The target was an AA1-like domain-containing protein from Zymoseptoria, possibly a single domain of it.

Target sequence: MFSSGLSFAALLSSIALTHAAVPYLHVVDLAVTDIRSPSESHSISYTVSTPNAVYEQGYADPYNVSISWKGCDPPTCWTPAGNFYNRVTPGSYKGAKDFQLDVYKYWFYRSPSVFNVTLNVVDGSTTGYGCEDGEASETTCALEGEEGLTAEWAIQYWQDAVRPSPVC

Starting antibody Fv, with heavy and light chains each numbered sequentially: VH: QITLKESGPTLVKPTQTLTLTCTFSGFSDDRILHQDSWIRQPPGKALEWLASILLDDQKLYNPSLKSRLTVTKDTSKNQVVLTMTNMDPVDTATYYCARQEFGGFGYWGQGTLVTVSS VL: DIQMTQSPSSLSTSVGDRVTITCRASQDIDPYLAWYQQKPGKAPKLLIYDATSLQSGVASRFSGSGSGTDFTFTISSLQPEDVATYFCQQYGSLPPTFGQGTKLEIK

Computed backbone of the complex, before any changes:
Amino acid sequence: MFSSGLSFAALLSSIALTHAAVPYLHVVDLAVTDIRSPSESHSISYTVSTPNAVYEQGYADPYNVSISWKGCDPPTCWTPAGNFYNRVTPGSYKGAKDFQLDVYKYWFYRSPSVFNVTLNVVDGSTTGYGCEDGEASETTCALEGEEGLTAEWAIQYWQDAVRPSPVC
Amino acid sequence: QITLKESGPTLVKPTQTLTLTCTFSGFSDDRILHQDSWIRQPPGKALEWLASILLDDQKLYNPSLKSRLTVTKDTSKNQVVLTMTNMDPVDTATYYCARQEFGGFGYWGQGTLVTVSS
Amino acid sequence: DIQMTQSPSSLSTSVGDRVTITCRASQDIDPYLAWYQQKPGKAPKLLIYDATSLQSGVASRFSGSGSGTDFTFTISSLQPEDVATYFCQQYGSLPPTFGQGTKLEIK
């Protein structure tokens, strides 16, 4: 916990920088592929977690998410990964270069607590997200580096704590 | 309408393994967030939480008993199963399954008395 | 583990009387406290959750109050069917823990 900088005894201290860091949503290793020929198929994969979450629930972050589909329209059902539920925001998919992700997380130890967020994924706007067009009308996009996409928690209160539906 | 029912042996010898099953019925909305738990009550004593299992198969165990407990679920049968190893006479208790949706535990089974003796 | 201490351990009073039971947690668990009623040979019944919220279907004579570490359960006017053991439970920290109970009887 403490490095040797302050004595072990002292130290919880100006690292009061030891204010508990705020939990946030983190998406890394985002990769998106559109293939349009000979038949249309699409895939999205990423790793999702909640850094700095200090809930005493023992959840096993991070989780890997994989969403794939044939044809033009992504599924509107939610893909589960642990206590995360994931989908392309309905109506948002213009291609690998421009879409939104809905990410929903719950945890349930004290009372059900939920939050969700919509992330924008746009080539040219989303830092670190780059795309290449290839053969067979293929587009491949990926986040580069370890910074990933982040979002503040938009905490939803428990009065309407239901999991997203339908689930794939 | 809504019921939880514990099933399993009522008499177990010391050192044996206890397996209890809770069967859930009557719940119509499986979207409602919940956790399912095993809770025991020794005769004349306070309730003690043992383990919980969540929708996403996350498992939580009482740290004092963790090495002896396993909780699993079979969603196709609407069942949650507790296994507790190395039973001892001090483990004699009524064992309940319970579901917490919001707030405290709003749904309980009838309980099953498990006696541990030679 | 968070210790839950109830007072009194037993209580005998008359129909129509106001009943007060207290529960103290060894550390702050506000508002994650529930109150249960348990009759002999039966499973607990949830009465109050989140310290003050009345569970659906529970009579309005039951109420909860308090904050921090000190919580109070009240029956405004005792009825014959309220003979039972009452106990609190915290769910603010793992493991959730229960009070030892207050046995309520009618004189």
């Amino acid at each position: 916990m403490f490095s040797s900088g302050l004595s072990f005894a002292a130290l919880l201290s100006s690292i009061a920088l030891t204010h508990a860091a705020v939990p946030y949503l983190h998406v890394v290793d985002l990769a998106v592929t559109d293939i349009r020929s000979p038949s249309e198929s699409h895939s999205i994969s990423y790793t999702v977690s909640t850094p700095n979450a200090v809930y005493e629930q023992g959840y096993a972050d991070p989780y890997n998410v994989s969403i794939s589909w044939k044809g033009c329209d992504p599924p509107t059902c939610w893909t589960p990964a642990g206590n995360f539920y994931n989908r392309v925001t309905p109506g948002s998919y213009k291609g690998a270069k421009d879409f939104q992700l809905d990410v929903y997380k719950y945890w349930f130890y004290r009372s059900p607590s939920v939050f969700n967020v919509t992330l924008n994924v746009v080539d040219g706007s989303t830092t670190g997200y780059g795309c290449e067009d290839g053969e067979a009308s293929e587009t491949t996009c990926a986040l580069e580096g370890e910074e990933g996409l982040t979002a503040e928690w938009a905490i939803q209160y428990w009065q309407d704590a239901v999991r997203p539906s339908p689930v794939c | 309408q809504i019921t939880l029912k514990e099933s399993g042996p009522t008499l177990v010898k010391p050192t044996q393994t206890l397996t209890l099953t809770c069967t859930f019925s009557g719940f119509s909305d499986d979207r409602i967030l919940h956790q399912d738990s095993w809770i025991r009550q020794p005769p004349g004593k306070a309730l003690e939480w043992l383990a919980s299992i969540l929708l996403d198969d996350q498992k939580l165990y009482n740290p004092s008993l963790k090495s002896r407990l396993t909780v699993t679920k079979d969603t196709s049968k609407n069942q949650v199963v507790l296994t507790m190893t190395n039973m001892d006479p001090v483990d004699t208790a009524t064992y309940y399954c319970a579901r917490q949706e919001f707030g405290g535990f709003g749904y309980w089974g009838q309980g099953t008395l498990v006696t541990v003796s030679s | 583990d968070i210790q839950m201490t109830q007072s009194p351990s037993s209580l005998s009073t008359s129909v129509g009387d106001r009943v007060t039971i207290t529960c103290r947690a060894s550390q702050d668990i506000d508002p994650y406290l529930a109150w249960y009623q348990q009759k002999p040979g039966k499973a607990p019944k949830l009465l109050i959750y989140d310290a003050t919220s009345l569970q659906s279907g529970v009579a309005s004579r039951f109420s909860g109050s308090g904050s921090g570490t000190d919580f109070t359960f009240t029956i405004s006017s005792l009825q014959p069917e309220d003979v039972a053991t009452y106990f609190c439970q915290q769910y603010g920290s793992l493991p959730p823990t229960f009070g030892q109970g207050t046995k309520l009887e009618i004189k």

All structures and binding outcomes here are predictions, with no affinity measurements behind them.

The first trial combined heavy F102G with light P31K+G92D. Heavy Phe102 in CDR-H3 had rested against target Trp158, light Gly92 in CDR-L3 had hydrogen-bonded through its backbone to target Arg110, and light Pro31 in CDR-L1 had made no consistent contact. Once these substitutions were made, the predicted interaction was strengthened, and the variant became the baseline. Light Asp92 formed a salt bridge with target Arg110, while light Lys31 found no steady partner. Heavy Gly102 only grazed the target, but heavy Ile32 now met target Asp160 and the heavy Gly103 backbone bonded to target Gln159. Heavy Glu101 also came near the like-charged target Asp160. Removing the ring may have let CDR-H3 settle closer, although no substitution could be credited individually.

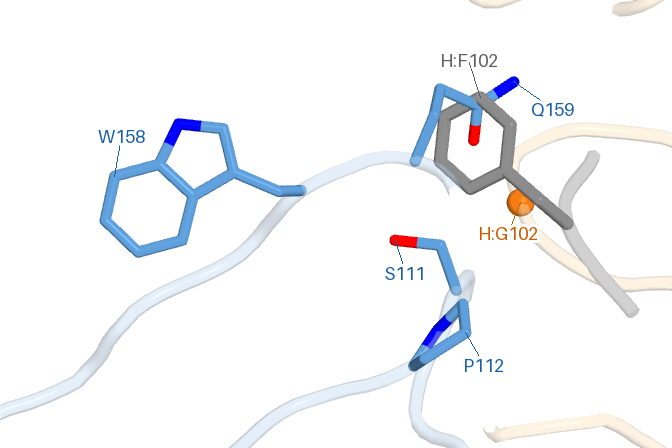
Heavy F102G, with the old side chain in gray, the new residue in orange, and target Ser111, Pro112, Trp158 and Gln159 in blue. Dashes in these pictures mark polar contacts in a single prediction; only those that persist from model to model count as bonds in the text.

The second trial tested heavy D30M+R31L+L54M. In CDR-H1, Asp30 had brushed target Arg163, while Arg31 had lain along target Val162, Arg163 and Ser165, pairing backbones with Arg163. Leu54 in CDR-H2 had contacted target Tyr59 and Phe108. Against the target, the combination made for a far worse predicted binder and was dropped. No reliable complex was obtained, so the cause remained uncertain, though replacing charged CDR-H1 residues with hydrophobic ones may have disturbed that loop.

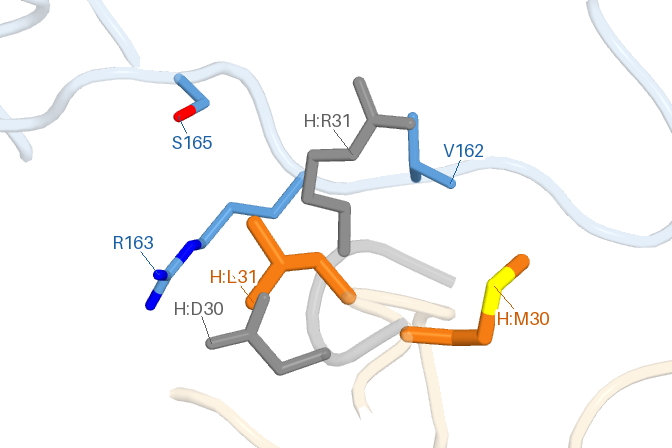
Heavy D30M+R31L beside target Val162, Arg163 and Ser165.

The third trial, heavy R31Y+I32V, altered the same arginine and its neighbor Ile32, which had leaned on target Asp160. The pair left the antibody a much weaker binder in the prediction and was not kept. The variant could not be placed on the target with confidence. Either the rigid ring or the shorter valine could have spoiled the fit of CDR-H1 along the target loop.

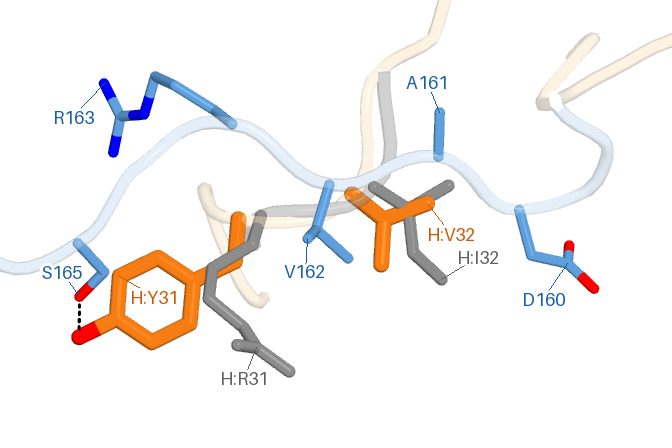
Heavy R31Y+I32V with target Asp160, Ala161, Val162, Arg163 and Ser165.

The fourth trial joined heavy L33M+L55A to light Q55Y. Heavy Leu33 had sat among target Tyr106, Pro112, Ala161, Val162 and Arg163, with a backbone hydrogen bond to Ala161. Heavy Leu55 had touched target Arg163, and light Gln55 in CDR-L2 had just reached target Gln159. With these substitutions, the modelled interaction was severely undermined, and the baseline stood. No dependable binding geometry emerged. Loss of the leucines' packing was a plausible cause, but the light-chain tyrosine could not be excluded.

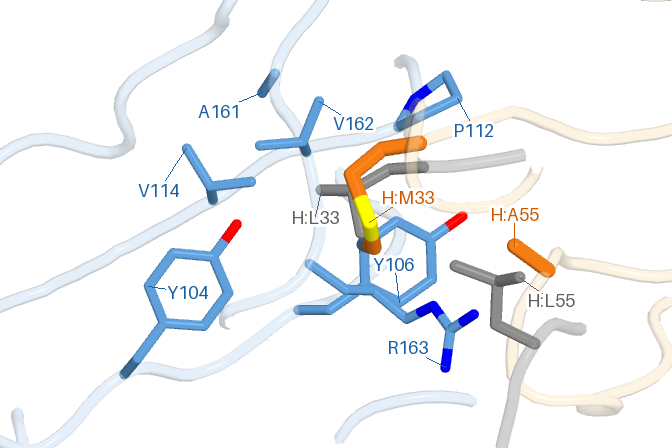
Heavy L33M+L55A among target residues including Tyr106, Pro112, Ala161 and Arg163.

The fifth trial made the single substitution light L94R, at a CDR-L3 leucine that had contacted target Gln57. It made for a far worse predicted binder and was discarded. The complex was too uncertain for contacts to be assigned. A long, charged side chain probably fitted poorly where a compact hydrophobic one had been.

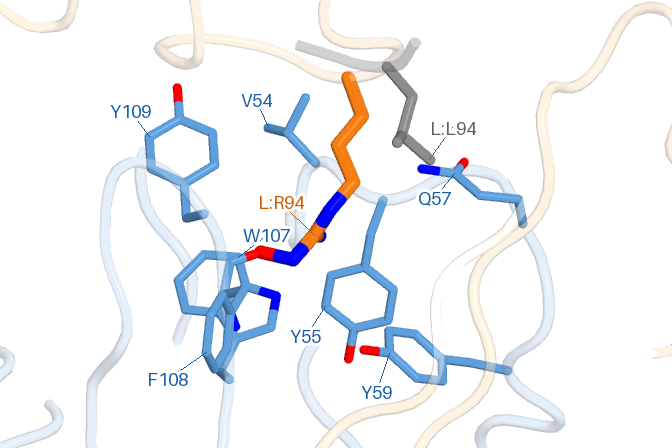
Light L94R near target Gln57, Tyr59, Trp107, Phe108 and Tyr109.

The sixth trial was light Y32A+Y49T. Tyr32 in CDR-L1 had lain against target Arg110, and framework Tyr49 against target Gln159. The pair left the antibody about as good a predicted binder as the baseline, which was retained. Light Ala32 still touched target Arg110, and light Asp30 gained a salt bridge to it. Light Thr49 had no stable contact, and the links from heavy Ile32 to target Asp160 and heavy Gly103 to target Gln159 disappeared. The gains and losses may have cancelled.

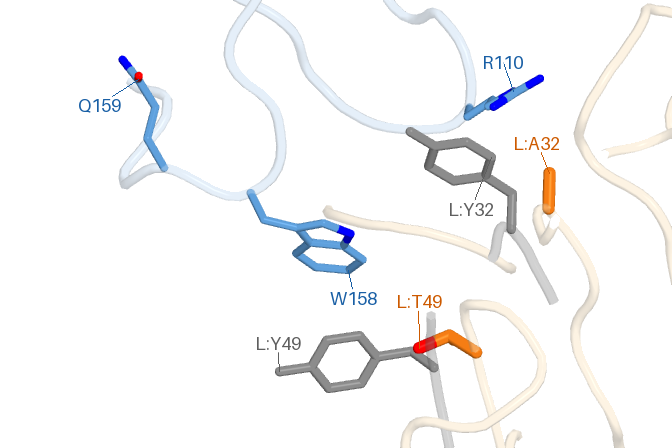
Light Y32A+Y49T with target Arg110, Trp158 and Gln159.

The seventh trial, heavy I32N, replaced only the isoleucine that had rested on target Asp160. Once it was made, the computed interaction was greatly weakened, and the variant was set aside. No trustworthy arrangement of the complex was found. Asparagine is close to isoleucine in size but polar, suggesting that hydrophobic bulk here supported either the contact or the shape of CDR-H1.

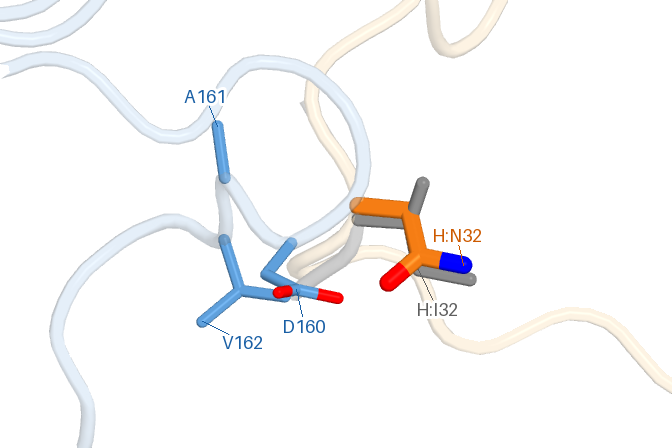
Heavy I32N next to target Asp160, Ala161 and Val162.

The eighth trial, heavy L54D, replaced the CDR-H2 leucine that had touched target Tyr59 and Phe108. This made for a better predicted binder, which became the baseline. Heavy Asp54 hydrogen-bonded to target Tyr106, and heavy Leu55 came to rest against the same residue. Heavy Asp56 lost its backbone bond to target Tyr106 but gained a bond to target Tyr85. Tyrosines offer hydroxyl groups as well as rings, so a small polar residue may have suited this aromatic patch better than leucine.

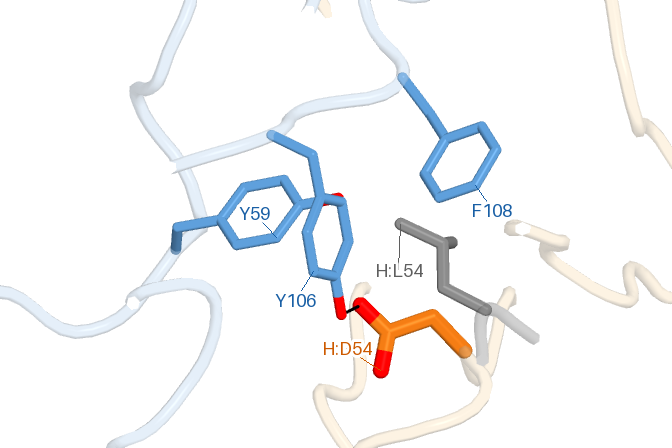
Heavy L54D with target Tyr59, Tyr106 and Phe108.

The ninth trial tested light Y91F+D92Q. Both residues had engaged target Arg110, light Tyr91 through packing and a backbone hydrogen bond, and light Asp92 through its salt bridge. The substitutions left predicted binding roughly equal and were not carried forward. Light Phe91 kept the tyrosine's contacts, whereas light Gln92 only skimmed target Tyr109 and Arg110. Heavy Leu33 gained contact with target Phe108, and heavy Gln35 bonded to target Tyr59. The hydroxyl and the salt bridge thus appeared dispensable, or their loss was offset.

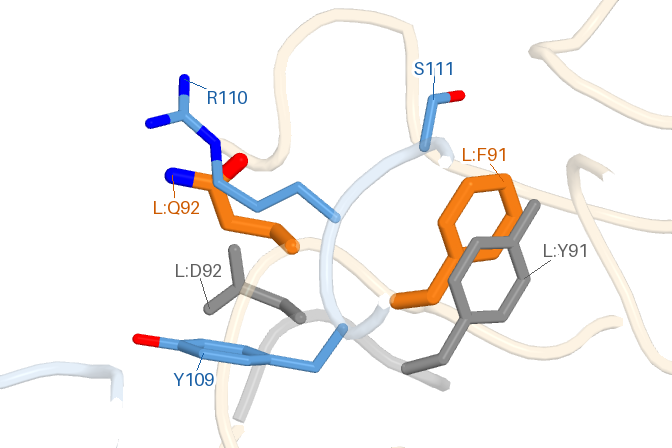
Light Y91F+D92Q beside target Tyr109, Arg110 and Ser111.

The tenth trial was heavy Q35N+E101Q. Gln35 in CDR-H1 had contacted target Phe108, and Glu101 in CDR-H3 had made only glancing contact with target Trp158. With both in place, the predicted interaction was strengthened, giving a new baseline. Heavy Asn35 stayed against target Phe108, and heavy Gln101 hydrogen-bonded to target Asp160 through both backbone and side chain. Heavy Leu33 exchanged target Val162 for Phe108, and the backbones of light Asp92 and Leu94 bonded to target Arg110 and Tyr109, respectively. Replacing an acid with an amide near target Asp160 probably turned repulsion into hydrogen bonding, though the shares of the two substitutions were not separated.

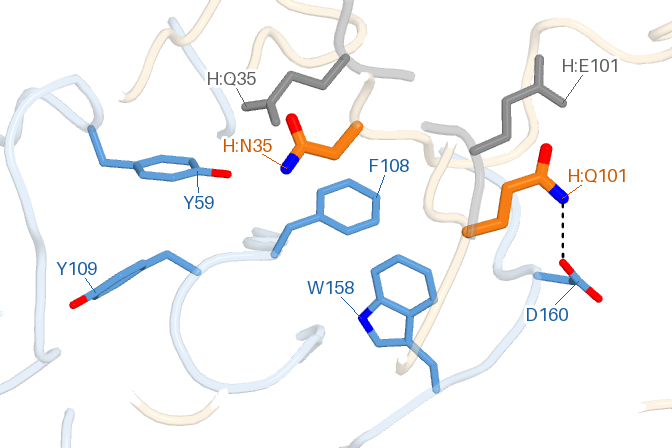
Heavy Q35N+E101Q with target Tyr59, Phe108, Tyr109, Trp158 and Asp160.

The eleventh trial, heavy D56N, changed a CDR-H2 aspartate that had nestled against target Tyr85 and Tyr106 and hydrogen-bonded to both. It made for a worse predicted binder and was not adopted. Heavy Asn56 still bonded to both tyrosines and added a bond to the target Gly82 backbone. Heavy Arg31 gained packing with target Arg163, and light Pro96 with target Tyr109. However, heavy Leu33 left target Phe108, and the backbone bonds of light Asp92 and Leu94 were lost. The local contacts did not explain the decline, although a carboxylate may accept stronger bonds from tyrosine hydroxyls than an amide does.

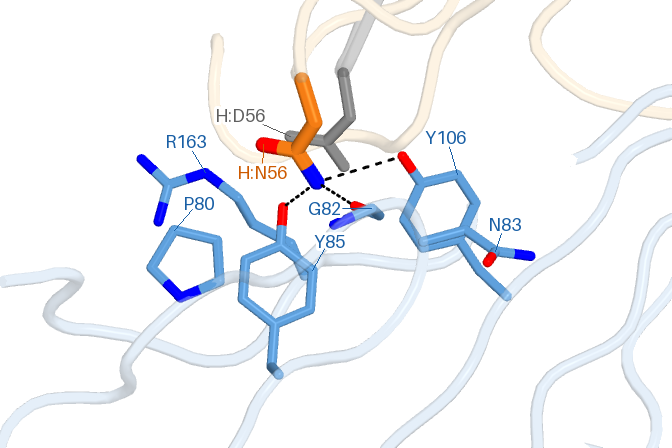
Heavy D56N near target Gly82, Asn83, Tyr85 and Tyr106.

The twelfth trial, heavy D54N, altered an aspartate that by then only lightly touched target Tyr59 and Tyr106. It left the antibody an about equally good binder in the model, and the baseline was kept. The antibody shifted on the target, bringing heavy Asn54 and Leu55 against target Phe108 and heavy Ile32 against target Val162. Among the losses were the contacts of heavy Leu55 with target Tyr106 and heavy Asp56 with target Tyr85. Polarity therefore seemed to matter more than charge at heavy position 54.

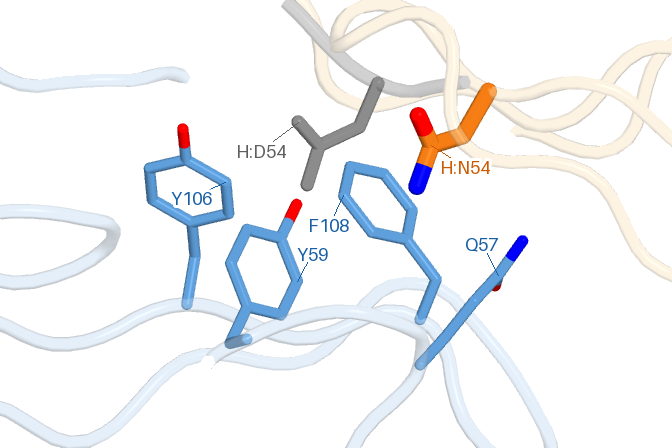
Heavy D54N with target Gln57, Tyr59, Tyr106 and Phe108.

The thirteenth trial tested heavy L60Y+Q101E+G102K. Heavy Leu60 had lain against target Gly58 and Tyr59, heavy Gln101 had bonded to target Asp160, and heavy Gly102 had grazed target Pro112, Trp158 and Gln159. Once these substitutions were made, the predicted interaction was undermined, and they were rejected. Heavy Tyr60 added a hydrogen bond to target Tyr59 and contact with Tyr109, and heavy Lys102 met target Pro112. Heavy Glu101, however, no longer bonded to target Asp160, and heavy Arg31, Ile32 and Leu33 lost contact with target Val162, Asp160 and Trp158, respectively. Renewed repulsion or added bulk in CDR-H3 may have outweighed the new contacts.

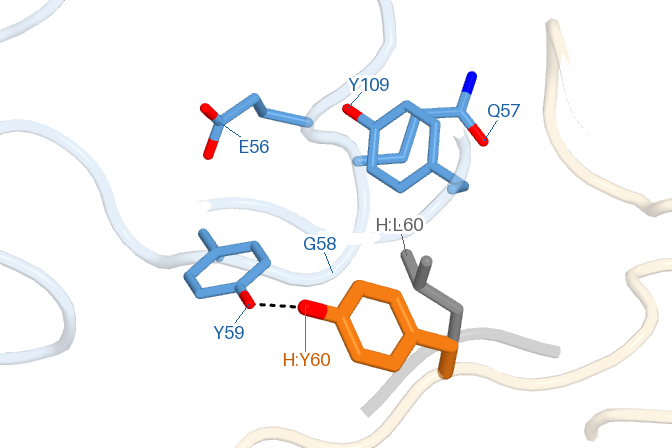
Heavy L60Y beside target Glu56, Gln57, Gly58, Tyr59 and Tyr109.

The fourteenth trial paired heavy L33Y with light D92N. Heavy Leu33 had been surrounded by target Tyr106, Phe108, Trp158, Ala161 and Arg163, and light Asp92 had held target Arg110 by a salt bridge and a backbone bond. The pair made for a far worse predicted binder and was dropped. No credible bound structure resulted. Because an amide had been tolerated at light position 92 earlier, crowding by the tyrosine was the likelier cause.

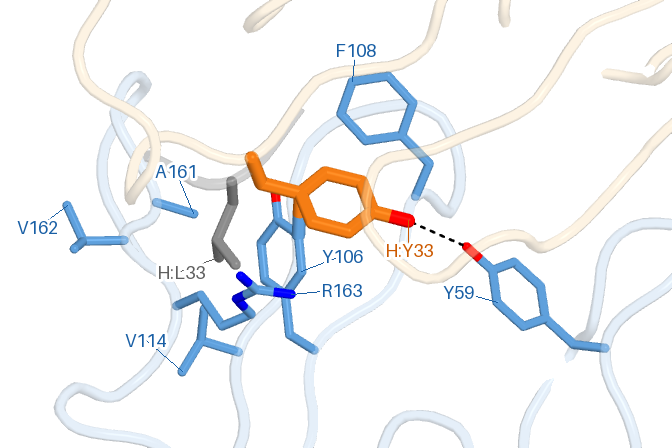
Heavy L33Y among target residues including Tyr106, Phe108, Ala161 and Arg163.

The best design overall came from the tenth trial and carried heavy Q35N+L54D+E101Q+F102G and light P31K+G92D. It was predicted to bind far better than the starting antibody, with moderate confidence in the modelled interface.

Final sequence: VH: QITLKESGPTLVKPTQTLTLTCTFSGFSDDRILHNDSWIRQPPGKALEWLASIDLDDQKLYNPSLKSRLTVTKDTSKNQVVLTMTNMDPVDTATYYCARQQGGGFGYWGQGTLVTVSS VL: DIQMTQSPSSLSTSVGDRVTITCRASQDIDKYLAWYQQKPGKAPKLLIYDATSLQSGVASRFSGSGSGTDFTFTISSLQPEDVATYFCQQYDSLPPTFGQGTKLEIK

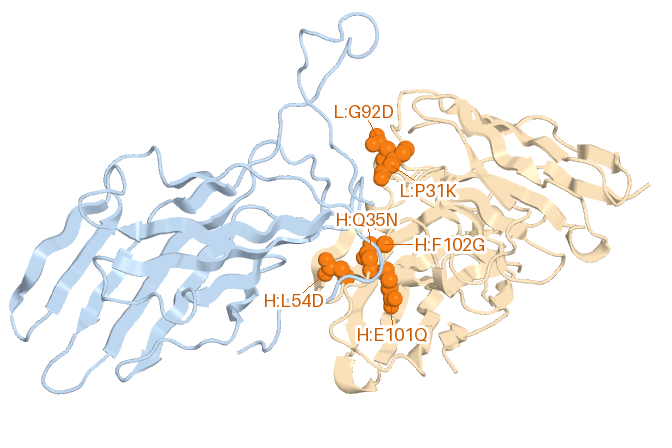
The final complex, with the target in pale blue, the antibody in pale orange, and side chains that differ from the start as orange spheres.

Overall, the predictions favored a binder that laid CDR-H1 along target residues 160 to 163, with backbone bonds from heavy Arg31 and Leu33, a hydrophobic heavy Ile32, and the Leu33 side chain among the target's aromatic rings. In CDR-H2, they favored a small polar residue at position 54, retention of Leu55, and aspartate at 56 facing target Tyr85 and Tyr106. In CDR-H3, neutral Gln101 opposite target Asp160 and a minimal Gly102 were preferred, although neither was tested alone. The light chain engaged target Tyr109 through Leu94 and target Arg110 through Asp92, and tolerated paired substitutions at its positions 32 and 49 or 91 and 92. The clearest substitutions to avoid were heavy I32N, light L94R and, less severely, heavy D56N. On the evidence of combined substitutions only, the predictions also disfavored replacing heavy Arg31 or Leu33, an acid at heavy position 101, and bulk at heavy position 102.